User: What surface does this nanobody cover on the STAS domain-containing protein from Limnobacter?
Target: MITLDEKDNVLQAQVQAKVIDAKTAGLVRETLMEHVPRCRRFILDLQLCQLVDSGGLAGVVMLLKGMNANQCELVLCNLNKPVTSLFQLTRMDRLFKIEADVPAAQAYFKAQA
Starting nanobody: QVQLQESGGGLVQPGGSLRLSCAASGSLSSLNVMGWYRQTPGNQRELVATITSGGRAEYADSLKGRFTISRENAENTVYLQMNSLKPEDTAIYYCKYEQLLALGVFGEYWGQGTQVTVSS

This is the structural model for those sequences.
């Protein structure tokens, strides 16, 4: 359900679900937070995600809250147009760092350190 | 409730520098954006810079390169370093704190403002 790959102290997670609902987002959060504080830099790859419902969005926001509280950084990438529009309409793009794809997210982290 | 305390304003000659600070206290959230806005008489408040609790900064296009926003999360304090100041930068500078209350809904809090005067 979630594919993990760690490279250069960045933990990349690809969500294998087409829909991110509250249950899926909770699983993502539990999975990633298990690596805190050993890992502090995370990429959440939504390439396979077609839709995020309201429960899923709330769960991803809770993930960001946990990341910020633990001095961790979270980058989202590969959002399709509907998911991008959802983040814009709910003003979540004000809080989240969003990159086009995995290479761009990796480059963001590389430029910081 | 969130309280904001600004400081660091004052009188400075053109070409000079000032550093503004704004400390937030009260019922804070880790999902917030802090920023600086400025206002001249007869005009609307305009964006200067914002910074998220995660450290991502944004600037008004006309101010890039002269102003730098930063924050100290342990103290919930945001800073605005203003270099190469011009008479046009004379304004009241306001600190703004926004935090997520619900999806799509942010709470907004403003400081009382600090005067910056660049005299030539």
């Amino acid at each position: 359900m979630i594919t993990l790959d760690e490279k250069d102290n960045v933990l990349q997670a690809q969500v294998q679900a087409k829909v991110i609902d509250a249950k899926t987002a909770g699983l993502v959060r539990e999975t990633l937070m298990e690596h805190v504080p050993r890992c502090r830099r995370f990429i959440l790859d939504l390439q396979l995600c077609q839709l995020v419902d309201s429960g899923g969005l709330a769960g991803v926001v809770m993930l960001l809250k946990g990341m910020n509280a633990n001095q961790c950084e979270l980058v989202l990438c590969n959002l399709n147009k509907p998911v991008t529009s959802l983040f814009q309409l709910t003003r979540m793009d004000r809080l989240f760092k969003i990159e086009a794809d995995v290479p761009a997210a990796q480059a963001y982290f590389k430029a910081q350190a | 409730q969130v309280q904001l305390q600004e400081s660091g304003g004052g009188l400075v000659q053109p070409g000079g520098s000032l550093r503004l600070s704004c400390a937030a206290s009260g019922s804070l959230s880790s999902l917030n954006v802090m920023g600086w806005y400025r206002q001249t008489p007869g005009n609307q408040r305009e964006l200067v810079a914002t910074i998220t609790s995660g450290g991502r900064a944004e600037y008004a296009d006309s101010l890039k390169g002269r102003f730098t926003i930063s924050r100290e999360n342990a103290e919930n304090t945001v800073y605005l370093q203003m270099n190469s100041l011009k008479p046009e930068d004379t304004a009241i500078y306001y600190c703004k704190y926004e935090q997520l209350l619900a999806l799509g809904v942010f709470g907004e809090y403003w400081g009382q403002g600090t005067q910056v005067t660049v005299s030539s």

Advisor: A mostly helical patch, with hydrophobic target residues L57, L64, M92 and L95 near positively charged R91, R94 and K97. Numbering is sequential along each chain. All structures and binding effects here are predictions, not measurements.

User: So if I introduce T52N in the binder's CDR2, does binding go down?

Advisor: No, predicted binding goes up. Threonine only grazes target R94, whereas asparagine hydrogen-bonds to the backbone of R94 and L95, probably because its amide reaches farther. This becomes the current lead.

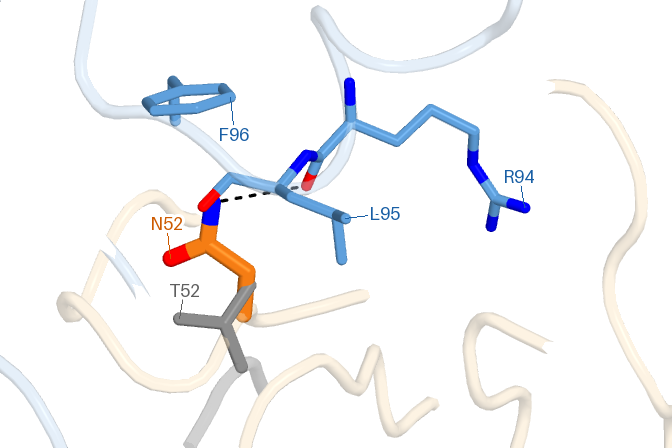
T52N near target R94, L95 and F96, with the old side chain gray, the new one orange and target residues blue. Throughout, dashed lines are the polar contacts of just the one model drawn; the text follows the consensus of the predictions, so the two can differ.

User: Up, down, or flat: binding after S53K+E98Q?

Advisor: Down, as predicted. In CDR2, lysine packs against target N68 where serine made a hydrogen bond. In CDR3, neutral glutamine replaces glutamate's salt bridges to target R91 and R94 with a hydrogen bond to R94. Either loss could matter.

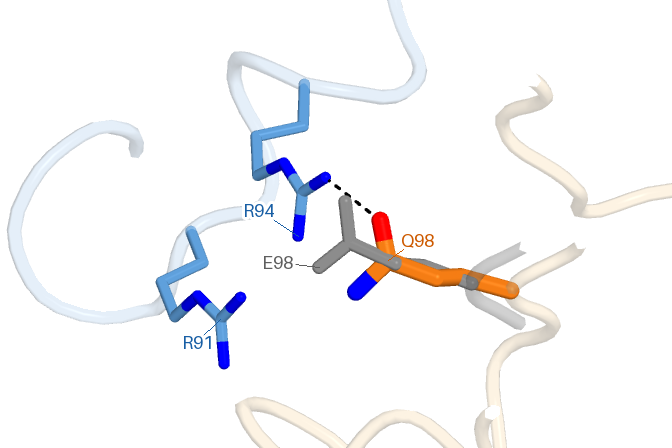
E98Q near target R91 and R94.

User: With L100W+G104S in CDR3, does the binder become less sticky?

Advisor: Yes, far less in the prediction. Binder L100 packed against target M92 and L95, and G104 made a backbone hydrogen bond with T90. The variant has no reliable placement, so crowding by tryptophan is only a guess.

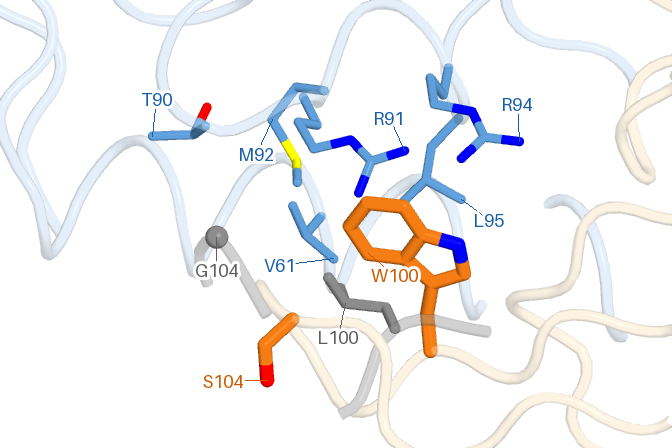
L100W+G104S near target T90, M92 and L95.

User: Does N32R in CDR1 lower binding?

Advisor: No, predicted binding holds steady. Both side chains merely brush target L95. Binder R56 gains a hydrogen bond to the target's F96 backbone, without evident benefit. The current lead stays.

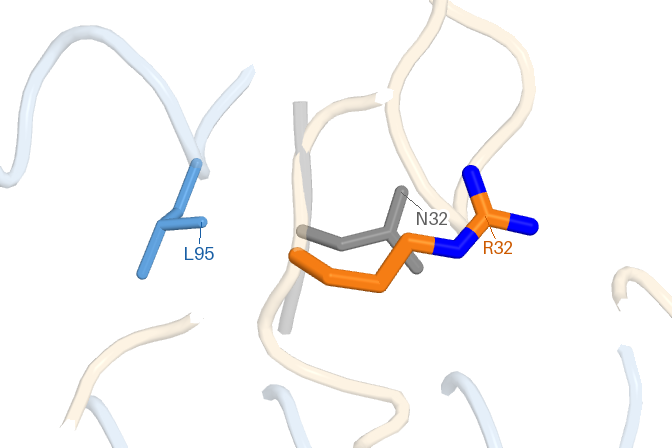
N32R near target L95.

User: Up, down, or flat after F106V in CDR3?

Advisor: Sharply down in the prediction, with no dependable binding arrangement. The phenylalanine lay against target R91, M92 and L95, and valine is probably too small to cover them.

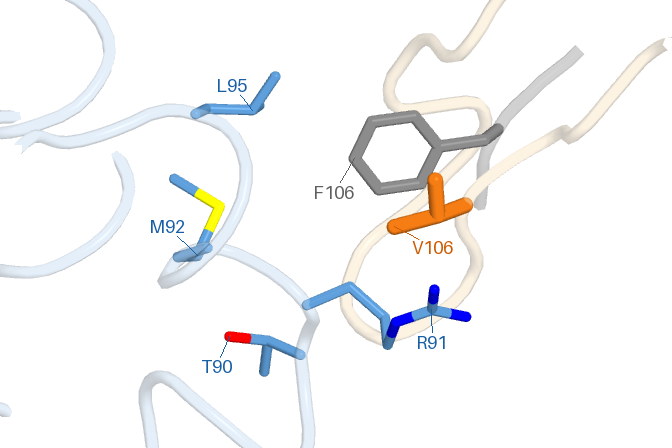
F106V near target R91, M92 and L95.

User: Is the L31V+L100D variant less sticky?

Advisor: Yes, it is predicted to be much less sticky. L31 in CDR1 rested on target L64, K65 and L95, and L100 on M92 and L95. The new placement is uncertain, but shortening one leucine and charging the other plausibly undermines hydrophobic packing.

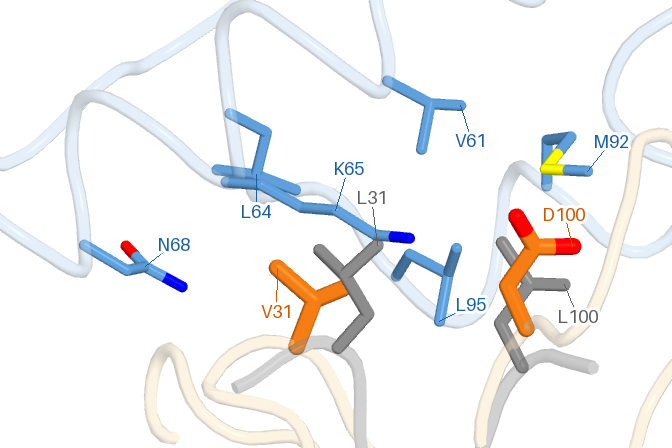
L31V+L100D near target L64, K65, M92 and L95.

User: If I introduce L100W+F106Q, does binding go down?

Advisor: Yes, predicted binding drops steeply, and no trustworthy pose emerges. Both original residues covered target M92 and L95. Extra bulk at one position, polarity at the other, or both may be responsible.

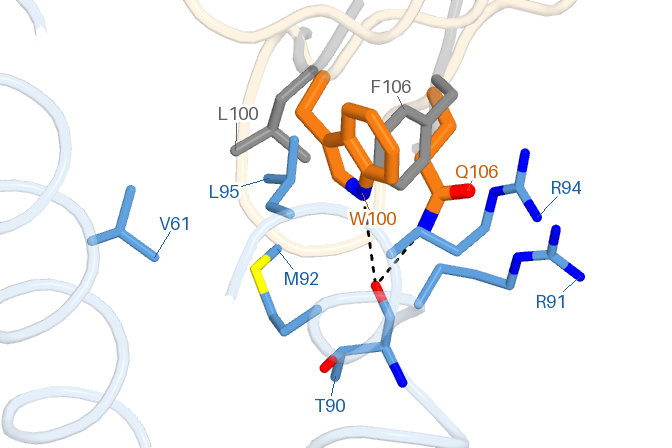
L100W+F106Q near target R91, M92 and L95.

User: Which way does binding move after R56Y+E108D?

Advisor: Strongly up in the prediction. In CDR2, arginine bonded to the target's D93 backbone and lay against K97, another positive charge. Neutral tyrosine hydrogen-bonds to the L74 backbone and packs against K97 and target Y108. In CDR3, binder E108 had no stable contact, while D108 forms a salt bridge with target R91.

Either mutation could contribute. Together they prevail even though binder S30 and G104 lose their backbone hydrogen bonds and binder K96 ends up near positive R91. This is now the current lead.

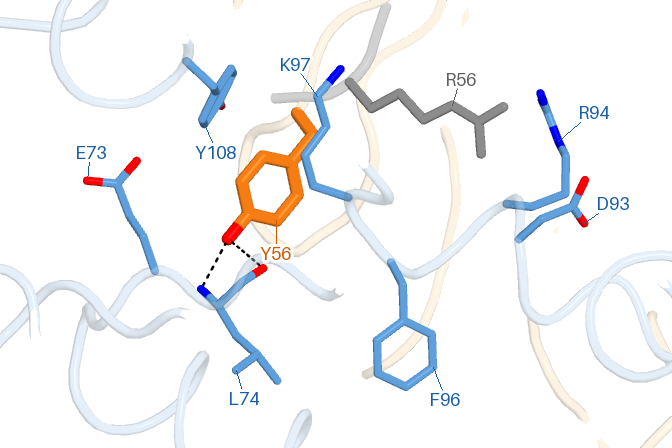
R56Y near target L74, D93, K97 and Y108.

User: Does Y56R+G104Q make the binder less sticky?

Advisor: Yes, far less by prediction. Arginine bonds to the target's D93 and F96 backbone, but gives up L74 and Y108 and puts positive charge beside K97 again. Glutamine packs on target T90, which glycine only grazed. Losing tyrosine is the likelier cause, though the pair cannot prove it.

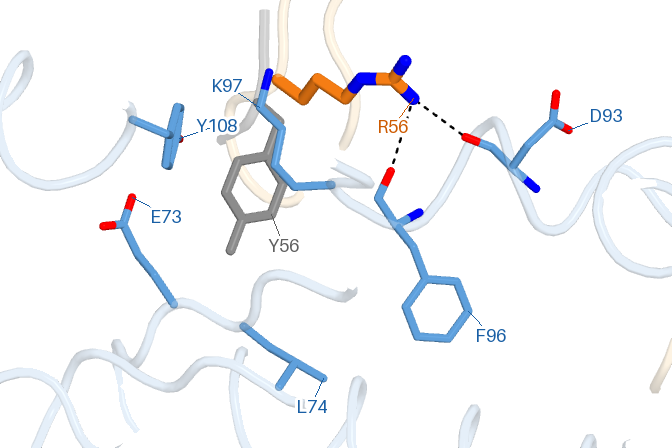
Y56R near target L74, K97 and Y108.

User: So with G104K alone, does binding go down?

Advisor: No, computed binding holds steady. Lysine adds packing against target L57 and T90, while binder N52 stops packing on L95. There seems to be room for a long side chain, but no reward, so glycine stays.

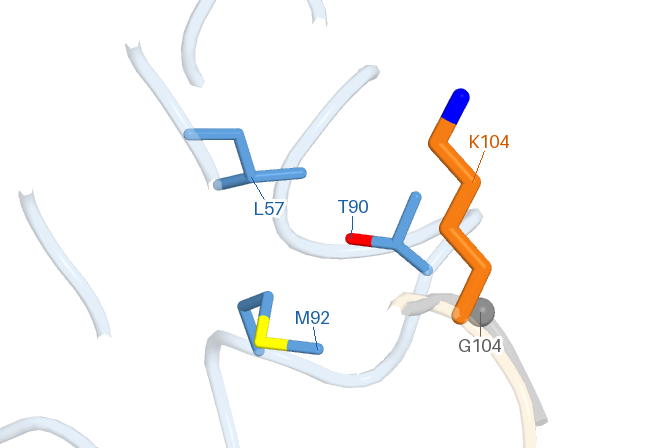
G104K near target L57, T90 and M92.

User: Up, down, or flat after S53R+L100D?

Advisor: Far down in the prediction. Arginine packs on target N68, which serine now only brushes. Aspartate scarcely reaches M92 and L95, where leucine packed, and binder Y56 loses its packing on K97. A charge facing that hydrophobic patch is a plausible culprit, though it isn't tested alone.

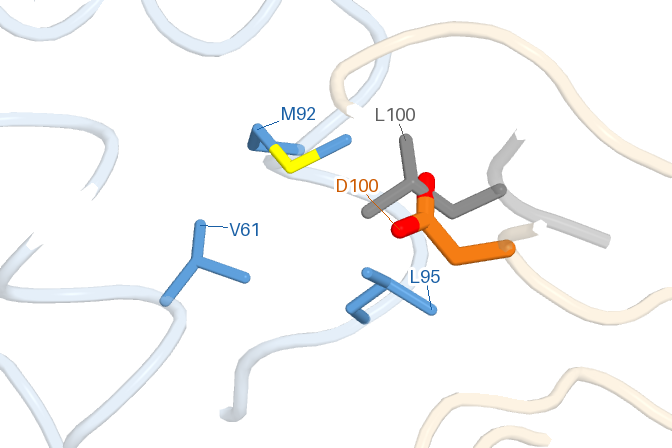
L100D near target V61, M92 and L95.

User: Is the S53A variant less sticky?

Advisor: Yes, it is predicted to be less sticky. Both residues only graze target N68, so local contacts don't explain it. The effect may be indirect: binder L31 loses its packing on L95, and D108 its salt bridge to R91.

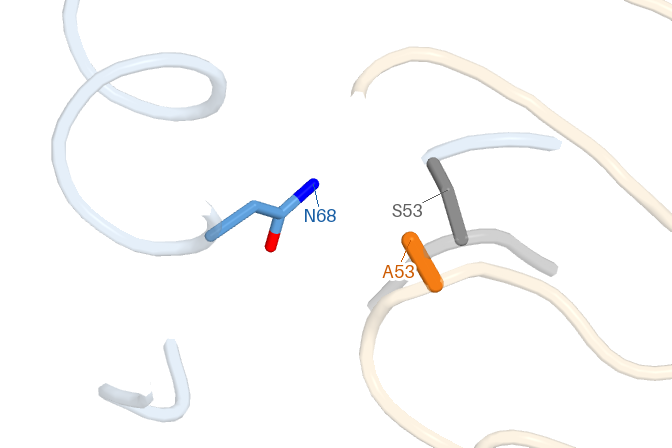
S53A near target N68.

User: If I revert with N52T, does binding drop?

Advisor: No, predicted binding is about the same, although threonine loses the hydrogen bonds to the target's R94 and L95 backbone. Asparagine's earlier advantage apparently depends on context, perhaps mattering less alongside binder Y56 and D108. The current lead keeps N52.

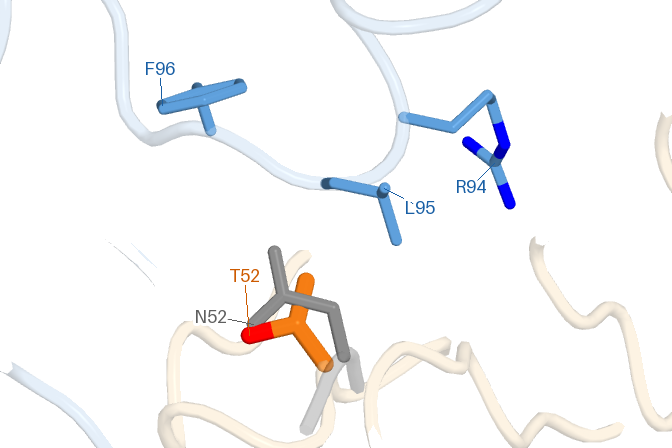
N52T near target R94, L95 and F96.

User: Up, down, or flat after G54L+L100A?

Advisor: Steeply down, as modelled. In CDR2, glycine only skimmed target N68, while leucine packs on L64 and F96. Alanine, however, nearly loses touch with M92 and L95. The new packing may fail to replace L100's, or may itself strain the loop.

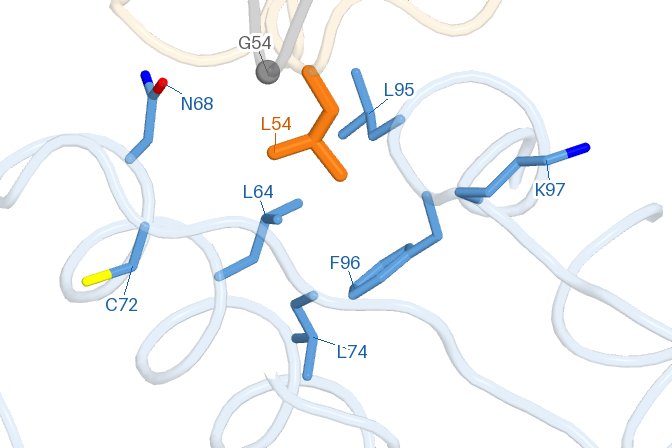
G54L near target L64, N68 and F96.

User: Does Y56Q leave the binder less sticky?

Advisor: Yes, predicted binding is much weaker. Glutamine still packs on target K97 but loses the L74 hydrogen bond and the Y108 contact, and binder D108's salt bridge also disappears. Since glutamine is neutral too, tyrosine probably offers more than relief from charge repulsion: its ring and hydroxyl seem to fit here.

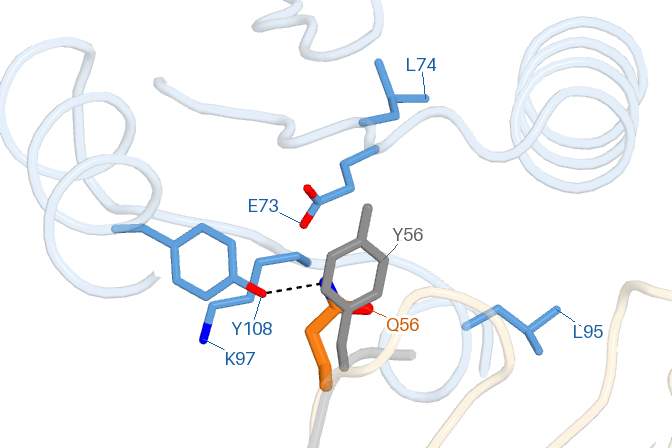
Y56Q near target L74, K97 and Y108.

User: If I introduce L31R+L100I, does binding go down?

Advisor: Yes, predicted binding falls sharply, leaving no convincing pose. Arginine brings positive charge where leucine packed on target L64 and K65, and isoleucine changes the shape facing M92 and L95. Either could be responsible.

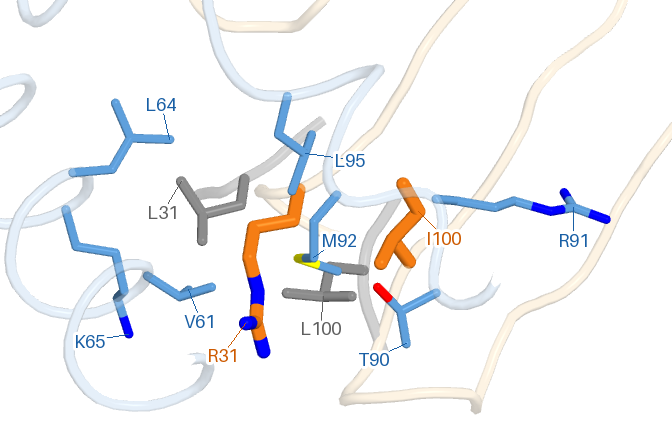
L31R+L100I near target L64, K65, M92 and L95.

User: Up, down, or flat after N52Y+F106W?

Advisor: Down in the prediction. Tyrosine trades asparagine's hydrogen bonds for packing on target L64 and L95. Tryptophan keeps phenylalanine's contacts, adds R94 and hydrogen-bonds to the T90 backbone. The contacts don't explain the decline, though the larger rings may fit awkwardly.

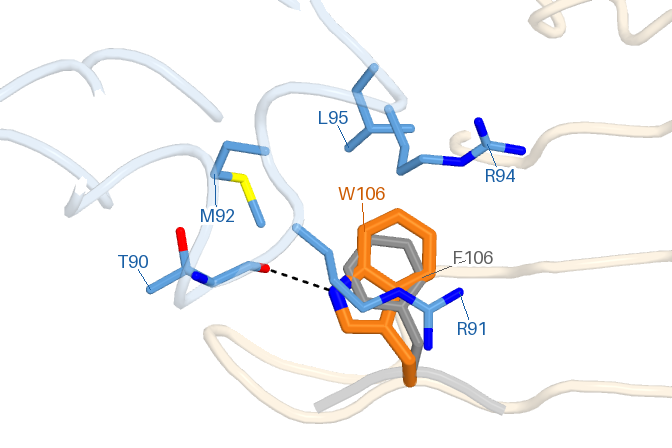
F106W near target T90, R91, M92, R94 and L95.

User: Which design is best overall?

Advisor: T52N+R56Y+E108D, which has a confidently modelled interface and is predicted to bind far better than the start.
Final sequence: QVQLQESGGGLVQPGGSLRLSCAASGSLSSLNVMGWYRQTPGNQRELVATINSGGYAEYADSLKGRFTISRENAENTVYLQMNSLKPEDTAIYYCKYEQLLALGVFGDYWGQGTQVTVSS

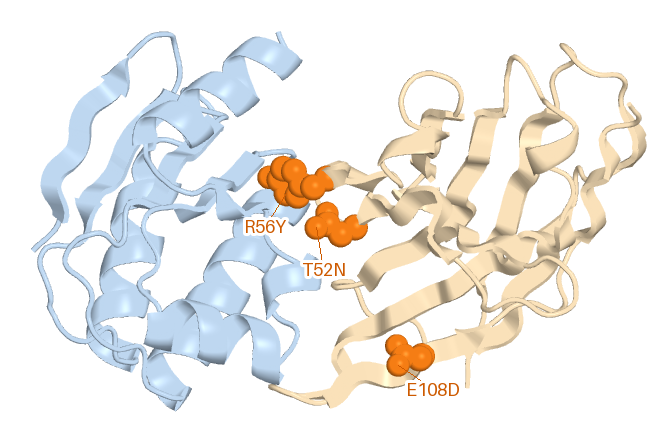
The final complex, with the target pale blue, the binder pale orange and side chains that differ from the start as orange spheres.

User: What does this target want from a binder?

Advisor: The predictions favor hydrophobic cover for target M92 and L95 from binder L100 and F106, flanked by L31 on target L64 and K65 and the untested L103 on L57 and A58. They favor tyrosine at binder position 56, reaching target L74, K97 and Y108. Acidic E98 and D108 complement the target's arginines, though neither is tested alone. Binder S53 is worth keeping, N52 helps in some contexts, and positions 32 and 104 tolerate arginine and lysine, respectively.

They argue against shrinking F106, replacing Y56 with glutamine or arginine, and adding bulk just to gain contacts. Replacing L31 or L100 also looks risky, although those mutations always come paired with another.